# A nanobody against the molybdopterin synthase sulfur carrier subunit

The target is the molybdopterin synthase sulfur carrier subunit from Galdieria.

Target sequence: MTTCCEVTILLFASAKEAMKCSRLQLVVSHSTCVRELVNQILPKEYPALTEFLKFSQIALNCEYIDKDSNHLLQQGDEIAIIVPVSGG

Starting nanobody, numbered sequentially along the chain: QVQLQESGGGLVQPGGSLRLSCIASGRTSSNTATGWFRQVPGKERTFVSGINSRSGSTYYVNSVKGRFTISRDRAKNTVYLQMNSLKPEDTAVYYCAALDMERASEYWGQGTQVTVSS

Backbone model:
């Protein structure tokens, strides 16, 4: 029985460069929604993403989605942080 | 690698229309999303609209809903942004971007200027 989901955070552009990776694995509780992930969990777990998240668009499993969506995360979900500026 | 070319920008009066095109060349994965972004000088580039290349699902930010329509022509590898009822605040350089989710790679076009002025 799992009370948690493991999700992947995909990083693009300057967020990828700042974090020096393109993928992060993160464990969240099973009732976590997109809004909580973006506004609460990611800034806490990865403070360096905080400023990028302000201006980023989000995609869930390659489908664009609102950052304030109440959509519940599921095991294996991929959340893309689409930063509009390139660092290179 | 992917190369993107925007076109269709110009000067229009408020209430006017423009259609932007983004032609893609080069190899892409099957899991790619295309999006339009815009940038006003001195400000950060912001998302406008996007389309998933596989599903065809579309997305619009609230400020353009009902005025802008994103579409694609798979045969021409082209994504369009139809911009109707243009306002001065739509003035910006518009960029298309292709996001390859499998490779975690992003590709940008050179930008096309849209100016809405009376």
């Amino acid at each position: 029985m799992t009370t948690c989901c493991e999700v992947t955070i995909l990083l693009f552009a300057s967020a990828k460069e700042a974090m020096k990776c393109s993928r992060l694995q993160l464990v969240v509780s099973h009732s976590t929604c997109v809004r909580e992930l973006v506004n609460q969990i990611l800034p806490k777990e990865y403070p360096a993403l905080t400023e990028f998240l302000k201006f980023s668009q989000i995609a869930l499993n390659c489908e664009y989605i609102d950052k304030d969506s109440n959509h519940l995360l599921q095991q294996g979900d991929e959340i893309a942080i689409i930063v509009p500026v390139s660092g290179g | 690698q992917v190369q993107l070319q925007e076109s269709g920008g110009g000067l229009v009066q408020p209430g006017g229309s423009l259609r932007l095109s983004c032609i893609a060349s080069g190899r892409t994965s099957s899991n790619t999303a295309t999006g339009w972004f815009r940038q006003v000088p001195g400000k950060e580039r912001t998302f406008v609209s996007g389309i998933n290349s596989r599903s065809g699902s579309t997305y619009y930010v609230n400020s353009v809903k009902g005025r802008f329509t994103i579409s694609r022509d798979r045969a021409k590898n082209t994504v369009y942004l139809q911009m109707n009822s243009l306002k001065p605040e739509d003035t910006a350089v518009y960029y298309c971007a292709a996001l390859d989710m499998e490779r975690a790679s992003e590709y940008w076009g050179q930008g096309t200027q849209v100016t809405v002025s009376s």

All structures and effects on binding described here are computed predictions, not measurements.

Variant 1 combines N31D in CDR1 with Y59F in CDR2. The binder's Asn31 rests on target Cys62, while its Tyr59 lies against target Gln57, Tyr64, Ile65 and Asp66 and hydrogen-bonds to Asp66. The variant seems, in the prediction, to bind about as strongly as the starting design, which is retained. Asp31 only grazes Cys62, and Phe59 gives up Gln57 and the hydrogen bond, apparently at little net cost.

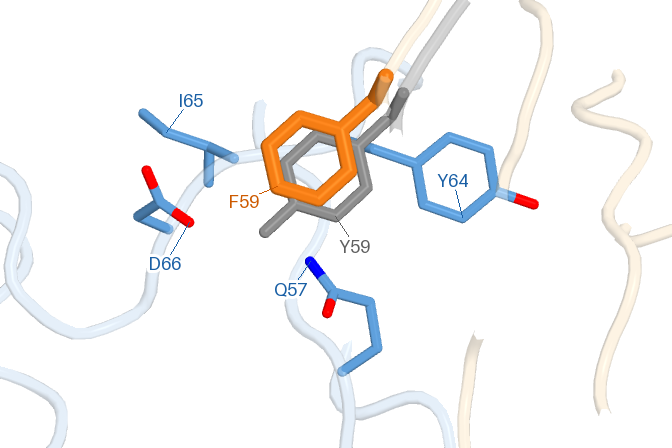
Y59F beside target Gln57, Tyr64, Ile65 and Asp66, with the old side chain gray, the new one orange and target residues blue. Here and below, any dashes link polar atoms that lie close in one sampled model; the text counts only contacts that most of the models share.

Variant 2, Y59V, puts a small branched side chain in place of the ring that spans target Gln57 and Tyr64 to Asp66. It is dropped, with weaker predicted binding. Val59 reaches only Tyr64. The binder's Ala33 and Leu99 pick up target Cys62 and Tyr64, respectively, but this evidently does not make up for the broad ring.

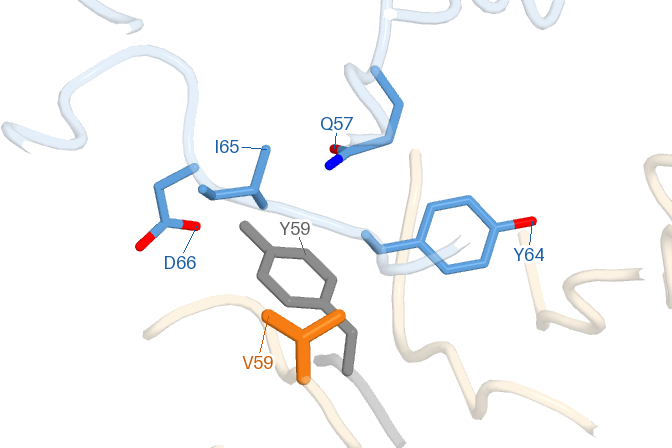
Y59V with target Gln57, Tyr64, Ile65 and Asp66.

Variant 3, Y59G, removes the same side chain altogether. Against the best design so far, it likely loses on predicted binding. Gly59 has no lasting contact, and although the binder's Ser57 settles against target Glu63, its Asn52 and Ser55 lose their contacts there and its Phe37 leaves target Pro84. The ring may help seat the wider interface.

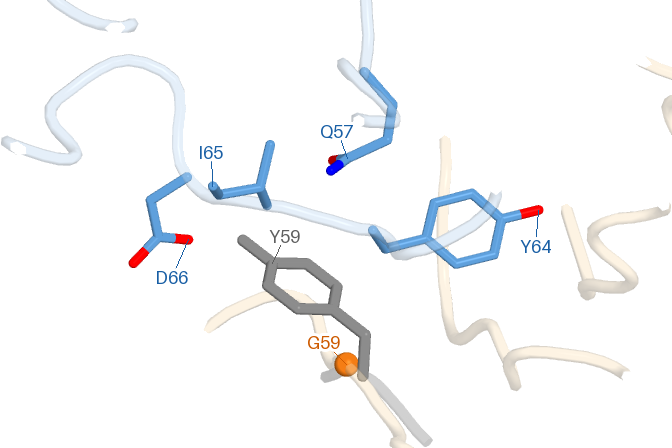
Y59G with target Gln57, Tyr64, Ile65 and Asp66.

Variant 4, G35R, places a long, charged side chain at a CDR1 glycine that just brushes target Tyr64. In a word, the predicted result is worse. Arg35 lies against target Cys62 and the nanobody docks differently, suggesting that the original arrangement has no room for arginine.

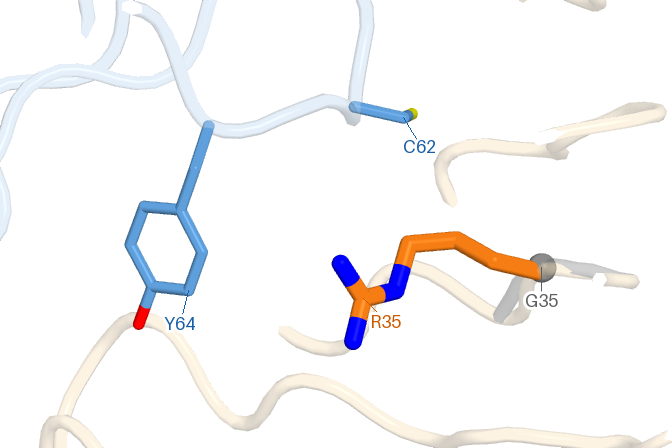
G35R with target Cys62 and Tyr64, the old binder overlaid on the new pose.

Variant 5 is Y59F alone, removing the hydroxyl from the tyrosine that hydrogen-bonds to target Asp66. Predicted affinity is maintained, and the best design so far is unchanged. Phe59 still covers target Gln57, Tyr64, Ile65 and Asp66, though the binder's Glu44 parts from target Phe55. The ring appears to matter more than its hydroxyl.

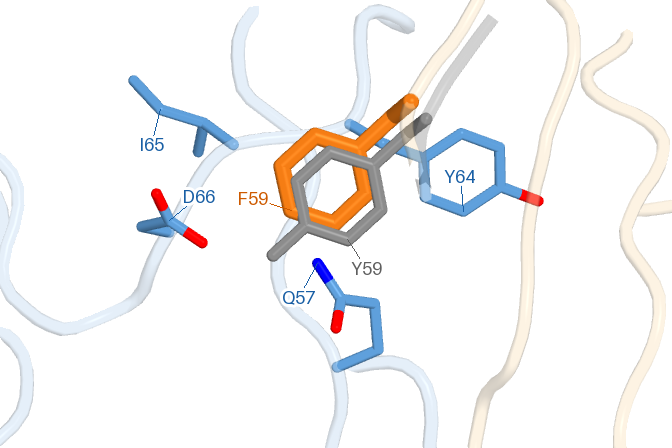
Y59F with target Gln57, Tyr64, Ile65 and Asp66.

Variant 6, G50D, adds a carboxylate at a CDR2 glycine in marginal contact with target Tyr64. Relative to the best design so far, predicted binding deteriorates sharply. No reliable docking arrangement emerges, so there are no new contacts to interpret. Crowding or burial of a charge are plausible causes.

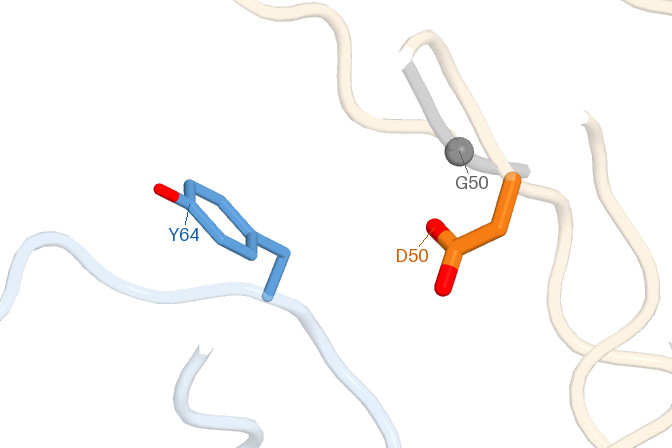
G50D with target Tyr64.

Variant 7, M101L, alters CDR3, where Met101 nestles against target Leu10, Phe12, Cys62 and Ala80 and its backbone hydrogen-bonds to target Arg23. This variant seems to bind less strongly in the model than the best design so far. Leu101 keeps only Phe12 and Cys62. Methionine's longer, flexible chain probably fits this hydrophobic patch better than branched leucine does.

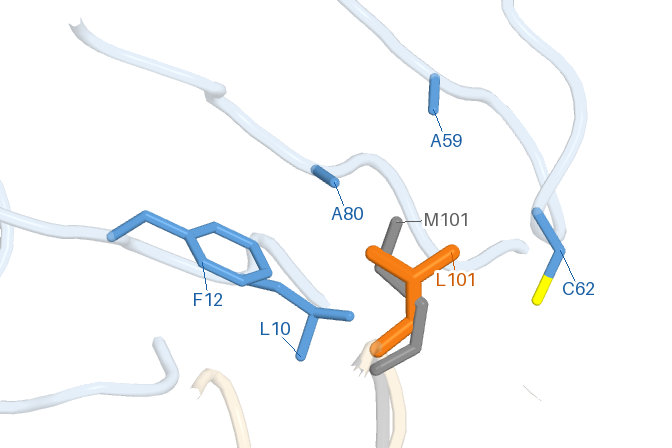
M101L with target Leu10, Phe12, Ala59, Cys62 and Ala80.

Variant 8, Y59Q, exchanges the ring lying across target Gln57 and Tyr64 to Asp66 for a polar amide. It is set aside, as computed binding is weaker. Gln59 hydrogen-bonds to Asp66 but otherwise meets only Tyr64. Taken with Y59F, this suggests that the hydrogen bond cannot replace an aromatic surface.

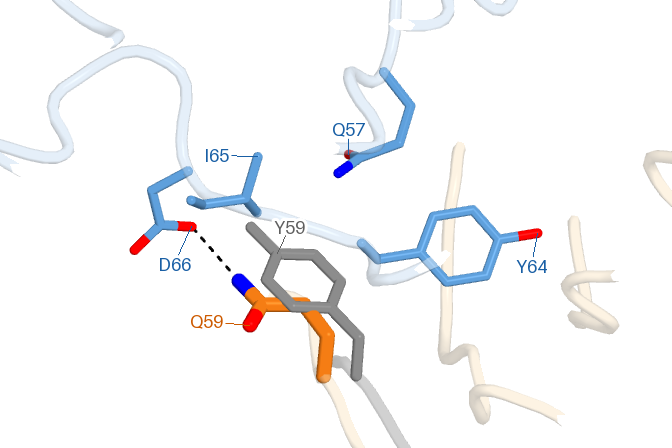
Y59Q with target Gln57, Tyr64, Ile65 and Asp66.

Variant 9, N52K, replaces a CDR2 asparagine that hydrogen-bonds to the backbone of target Cys62 and leans on target Glu63. Against the best design so far, it is predicted to lose. Lys52 touches Cys62 without the hydrogen bond and forms no salt bridge, while the binder's Ser55 loses its bond to Glu63. A short amide seems better matched to this spot.

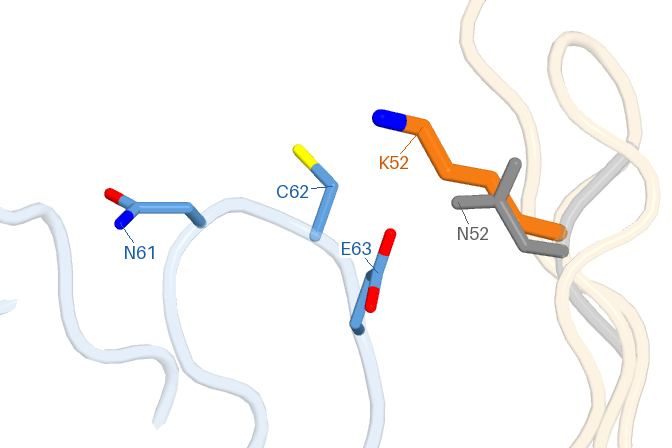
N52K with target Asn61, Cys62 and Glu63.

Variant 10, S55K, changes a CDR2 serine that hydrogen-bonds to target Glu63. In a word, the predicted result is better, and S55K is carried forward. Lys55 forms a salt bridge with Glu63. Unlike position 52, this position apparently lets lysine bring its charge to the carboxylate.

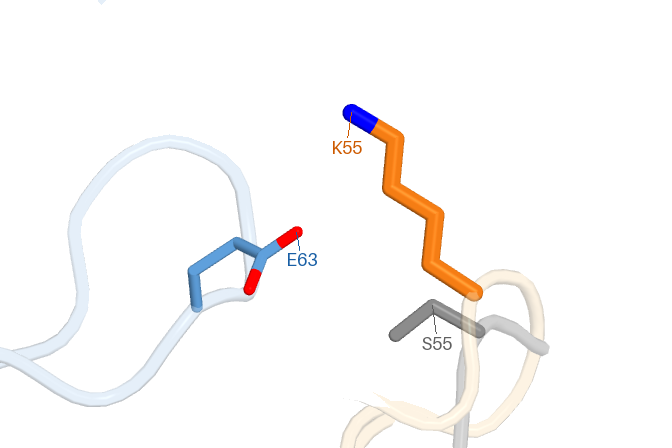
S55K with target Glu63.

Variant 11, E102W, alters a CDR3 glutamate whose backbone hydrogen-bonds to target Arg23. Computed affinity decreases relative to the best design so far, which now carries S55K. Trp102 keeps that bond and adds nothing, so the contacts do not explain the decline.

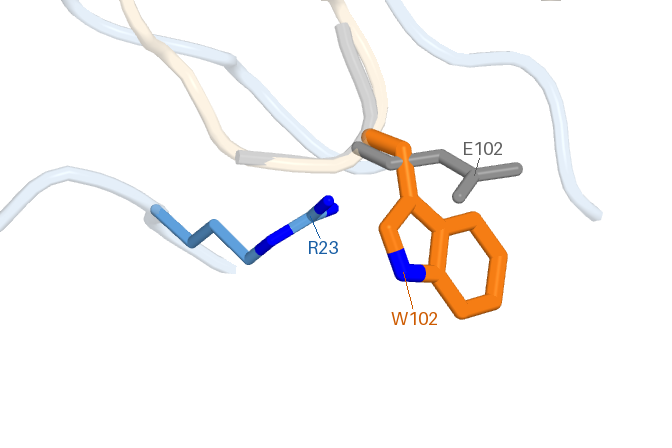
E102W with target Arg23.

Variant 12, A33I, enlarges a CDR1 alanine that sits against target Tyr64. Predicted binding improves, and A33I joins S55K in the best design so far. Ile33 touches target Cys62 as well as Tyr64, the backbone of the binder's Gly35 gains a hydrogen bond to Tyr64, and its Trp108 reaches target Ser86. The larger hydrophobic group probably fills space that alanine leaves open.

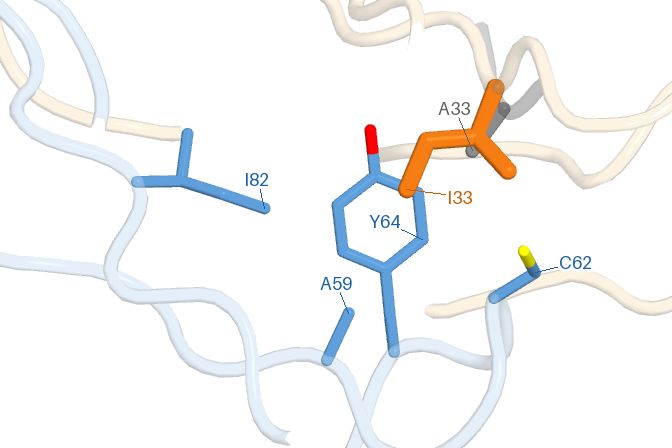
A33I with target Ala59, Cys62, Tyr64 and Ile82.

Variant 13, G50E, puts a longer acid at the glycine that skims target Tyr64. The prediction suggests that it binds far less strongly than the best design so far. As with aspartate, no dependable pose is found. Since both substitutions add bulk and negative charge, the two effects cannot be separated.

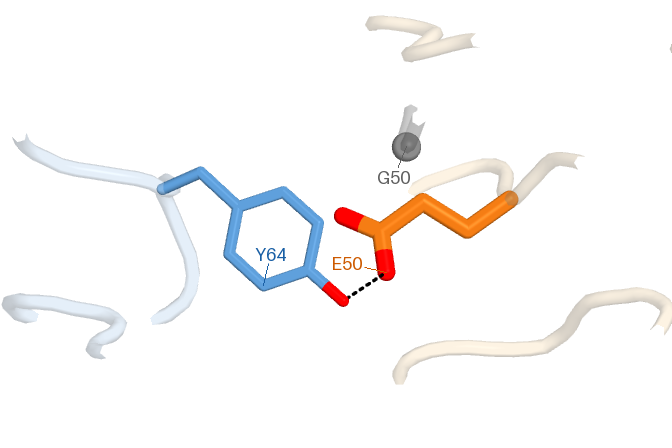
G50E with target Tyr64.

Variant 14, G35S, adds a small polar side chain to the glycine whose backbone now hydrogen-bonds to target Tyr64. It is discarded, with weaker modelled binding. Ser35 touches and hydrogen-bonds to Tyr64, but the binder's Thr34 loses its backbone bond to that residue, and its Tyr59 leaves target Gln57 and Ile65. Even a small side chain here seems to disturb the fit.

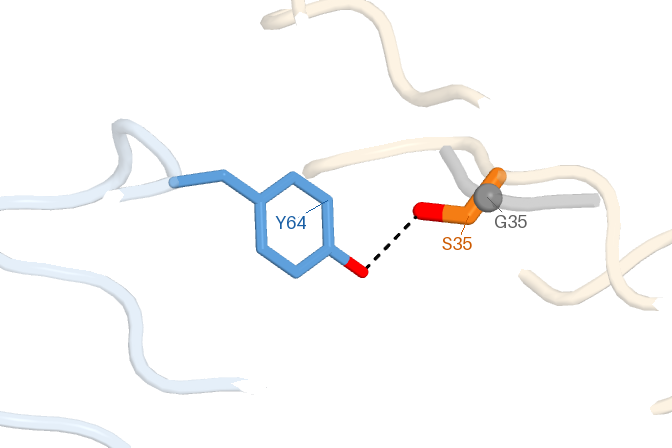
G35S with target Tyr64.

Variant 15, S57G, removes a CDR2 hydroxyl that hydrogen-bonds to target Glu63. Against the best design so far, it likely loses on computed binding. Gly57 makes no persistent contact, and the binder's Asn52 leans onto Glu63 and moves its hydrogen bond from the backbone of target Cys62 to that of Tyr64. Serine may both engage Glu63 and steady the loop.

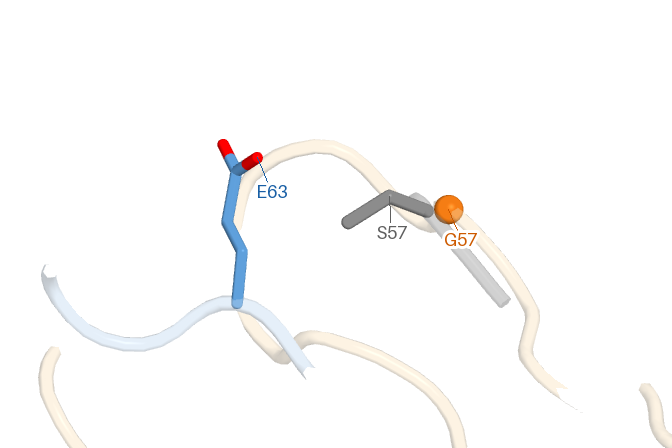
S57G with target Glu63.

Variant 16 combines I33M and I51Y. The binder's Ile33 lies against target Cys62 and Tyr64, while Ile51 in CDR2 scarcely meets Tyr64. In a word, the predicted result is worse. Met33 extends to target Ala59 and Glu63, and Tyr51 stays peripheral. Meanwhile the binder's Asn31 leaves Cys62, its Gly35 loses the bond to Tyr64, and its Met101 leaves target Ala80. These losses may outweigh the gains, but neither substitution can be blamed alone.

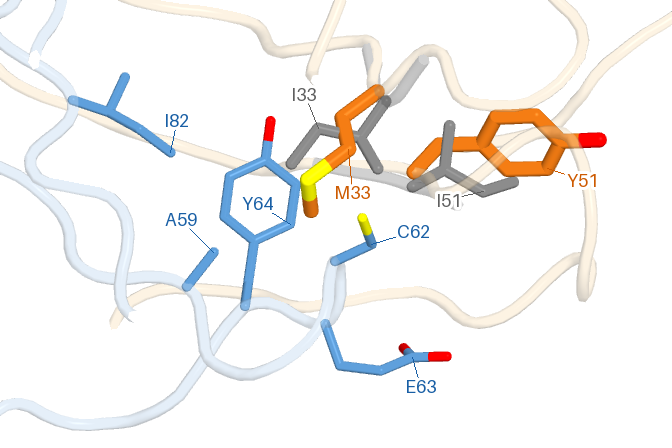
I33M and I51Y with target Ala59, Cys62, Glu63, Tyr64 and Ile82.

Variant 17 repeats Y59G, now alongside Ile33 and Lys55, removing the ring that covers target Gln57 and Tyr64 to Asp66. Predicted affinity decreases steeply from that of the best design so far. No credible pose remains. The gains elsewhere apparently do not free the binder from its dependence on this ring.

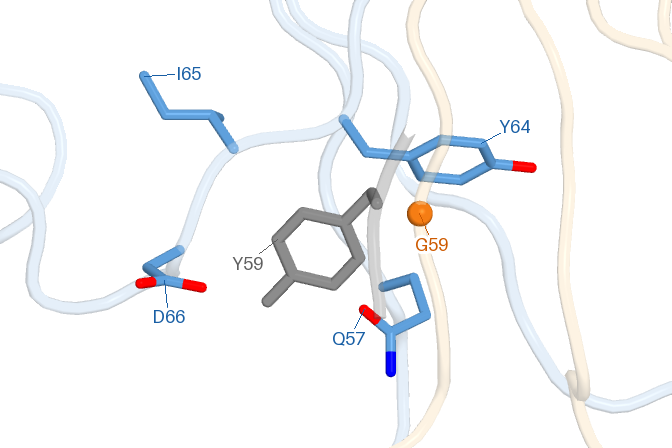
Y59G with target Gln57, Tyr64, Ile65 and Asp66.

Variant 18 combines A104V and E106S in CDR3. The backbone of Ala104 hydrogen-bonds to target Lys16, while Glu106 forms a salt bridge with Lys16, touches target Ala13 and hydrogen-bonds to its backbone. Predicted binding improves over the best design so far, and both substitutions are kept. Val104 retains the backbone bond and settles against target Leu10, Leu11, Phe12 and Ser22. Ser106 trades the glutamate's contacts for a hydrogen bond to the backbone of target Gly87, and the binder's Leu99 gains target Tyr64. Added hydrophobic contact plausibly offsets the lost salt bridge, though neither substitution is tested alone.

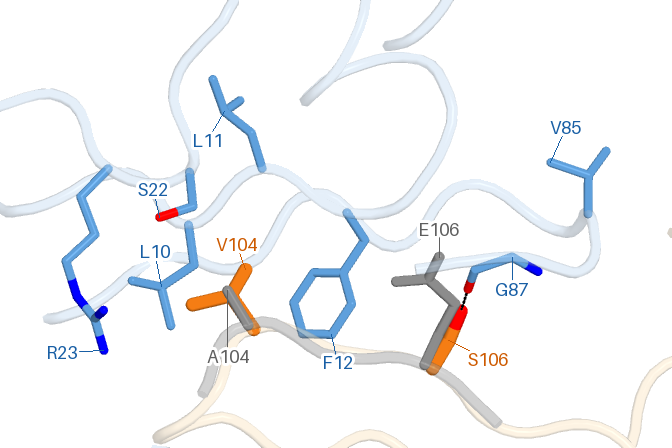
A104V and E106S with target Leu10, Leu11, Phe12, Ser22, Arg23, Val85 and Gly87.

The best design overall carries A33I, S55K, A104V and E106S. It is predicted to bind far better than the starting nanobody, with a confidently modelled interface.

Final sequence: QVQLQESGGGLVQPGGSLRLSCIASGRTSSNTITGWFRQVPGKERTFVSGINSRKGSTYYVNSVKGRFTISRDRAKNTVYLQMNSLKPEDTAVYYCAALDMERVSSYWGQGTQVTVSS

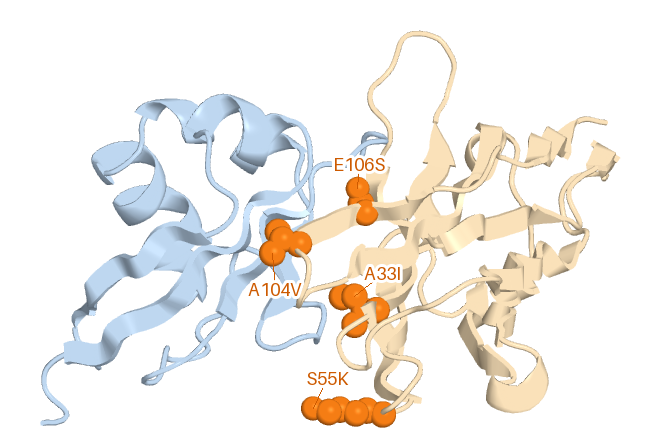
The final complex, with the target pale blue, the binder pale orange and the side chains that differ from the start as orange spheres.

The predictions favor a binder that closely surrounds the target loop from Cys62 to Asp66. This calls for an aromatic ring at binder position 59, either tyrosine or phenylalanine, isoleucine at 33, and glycine at 35 and 50 beside target Tyr64. The polar side of the loop suits the binder's Asn52 against the backbone of Cys62, with its Lys55 and Ser57 engaging Glu63.

At the hydrophobic patch around target Leu10 and Phe12, the predictions favor methionine at binder position 101, and valine at 104 together with serine at 106. The binder's framework residues Phe37, Arg45 and Trp108 rest on target Pro84, and its Phe47 on target Gln57 and Tyr64, although their importance is untested.

The predictions argue most strongly against acids at binder position 50 and against losing the ring at 59. They also disfavor arginine or serine at 35, lysine at 52, glycine at 57, leucine at 101, tryptophan at 102, and the pairing of methionine at 33 with tyrosine at 51.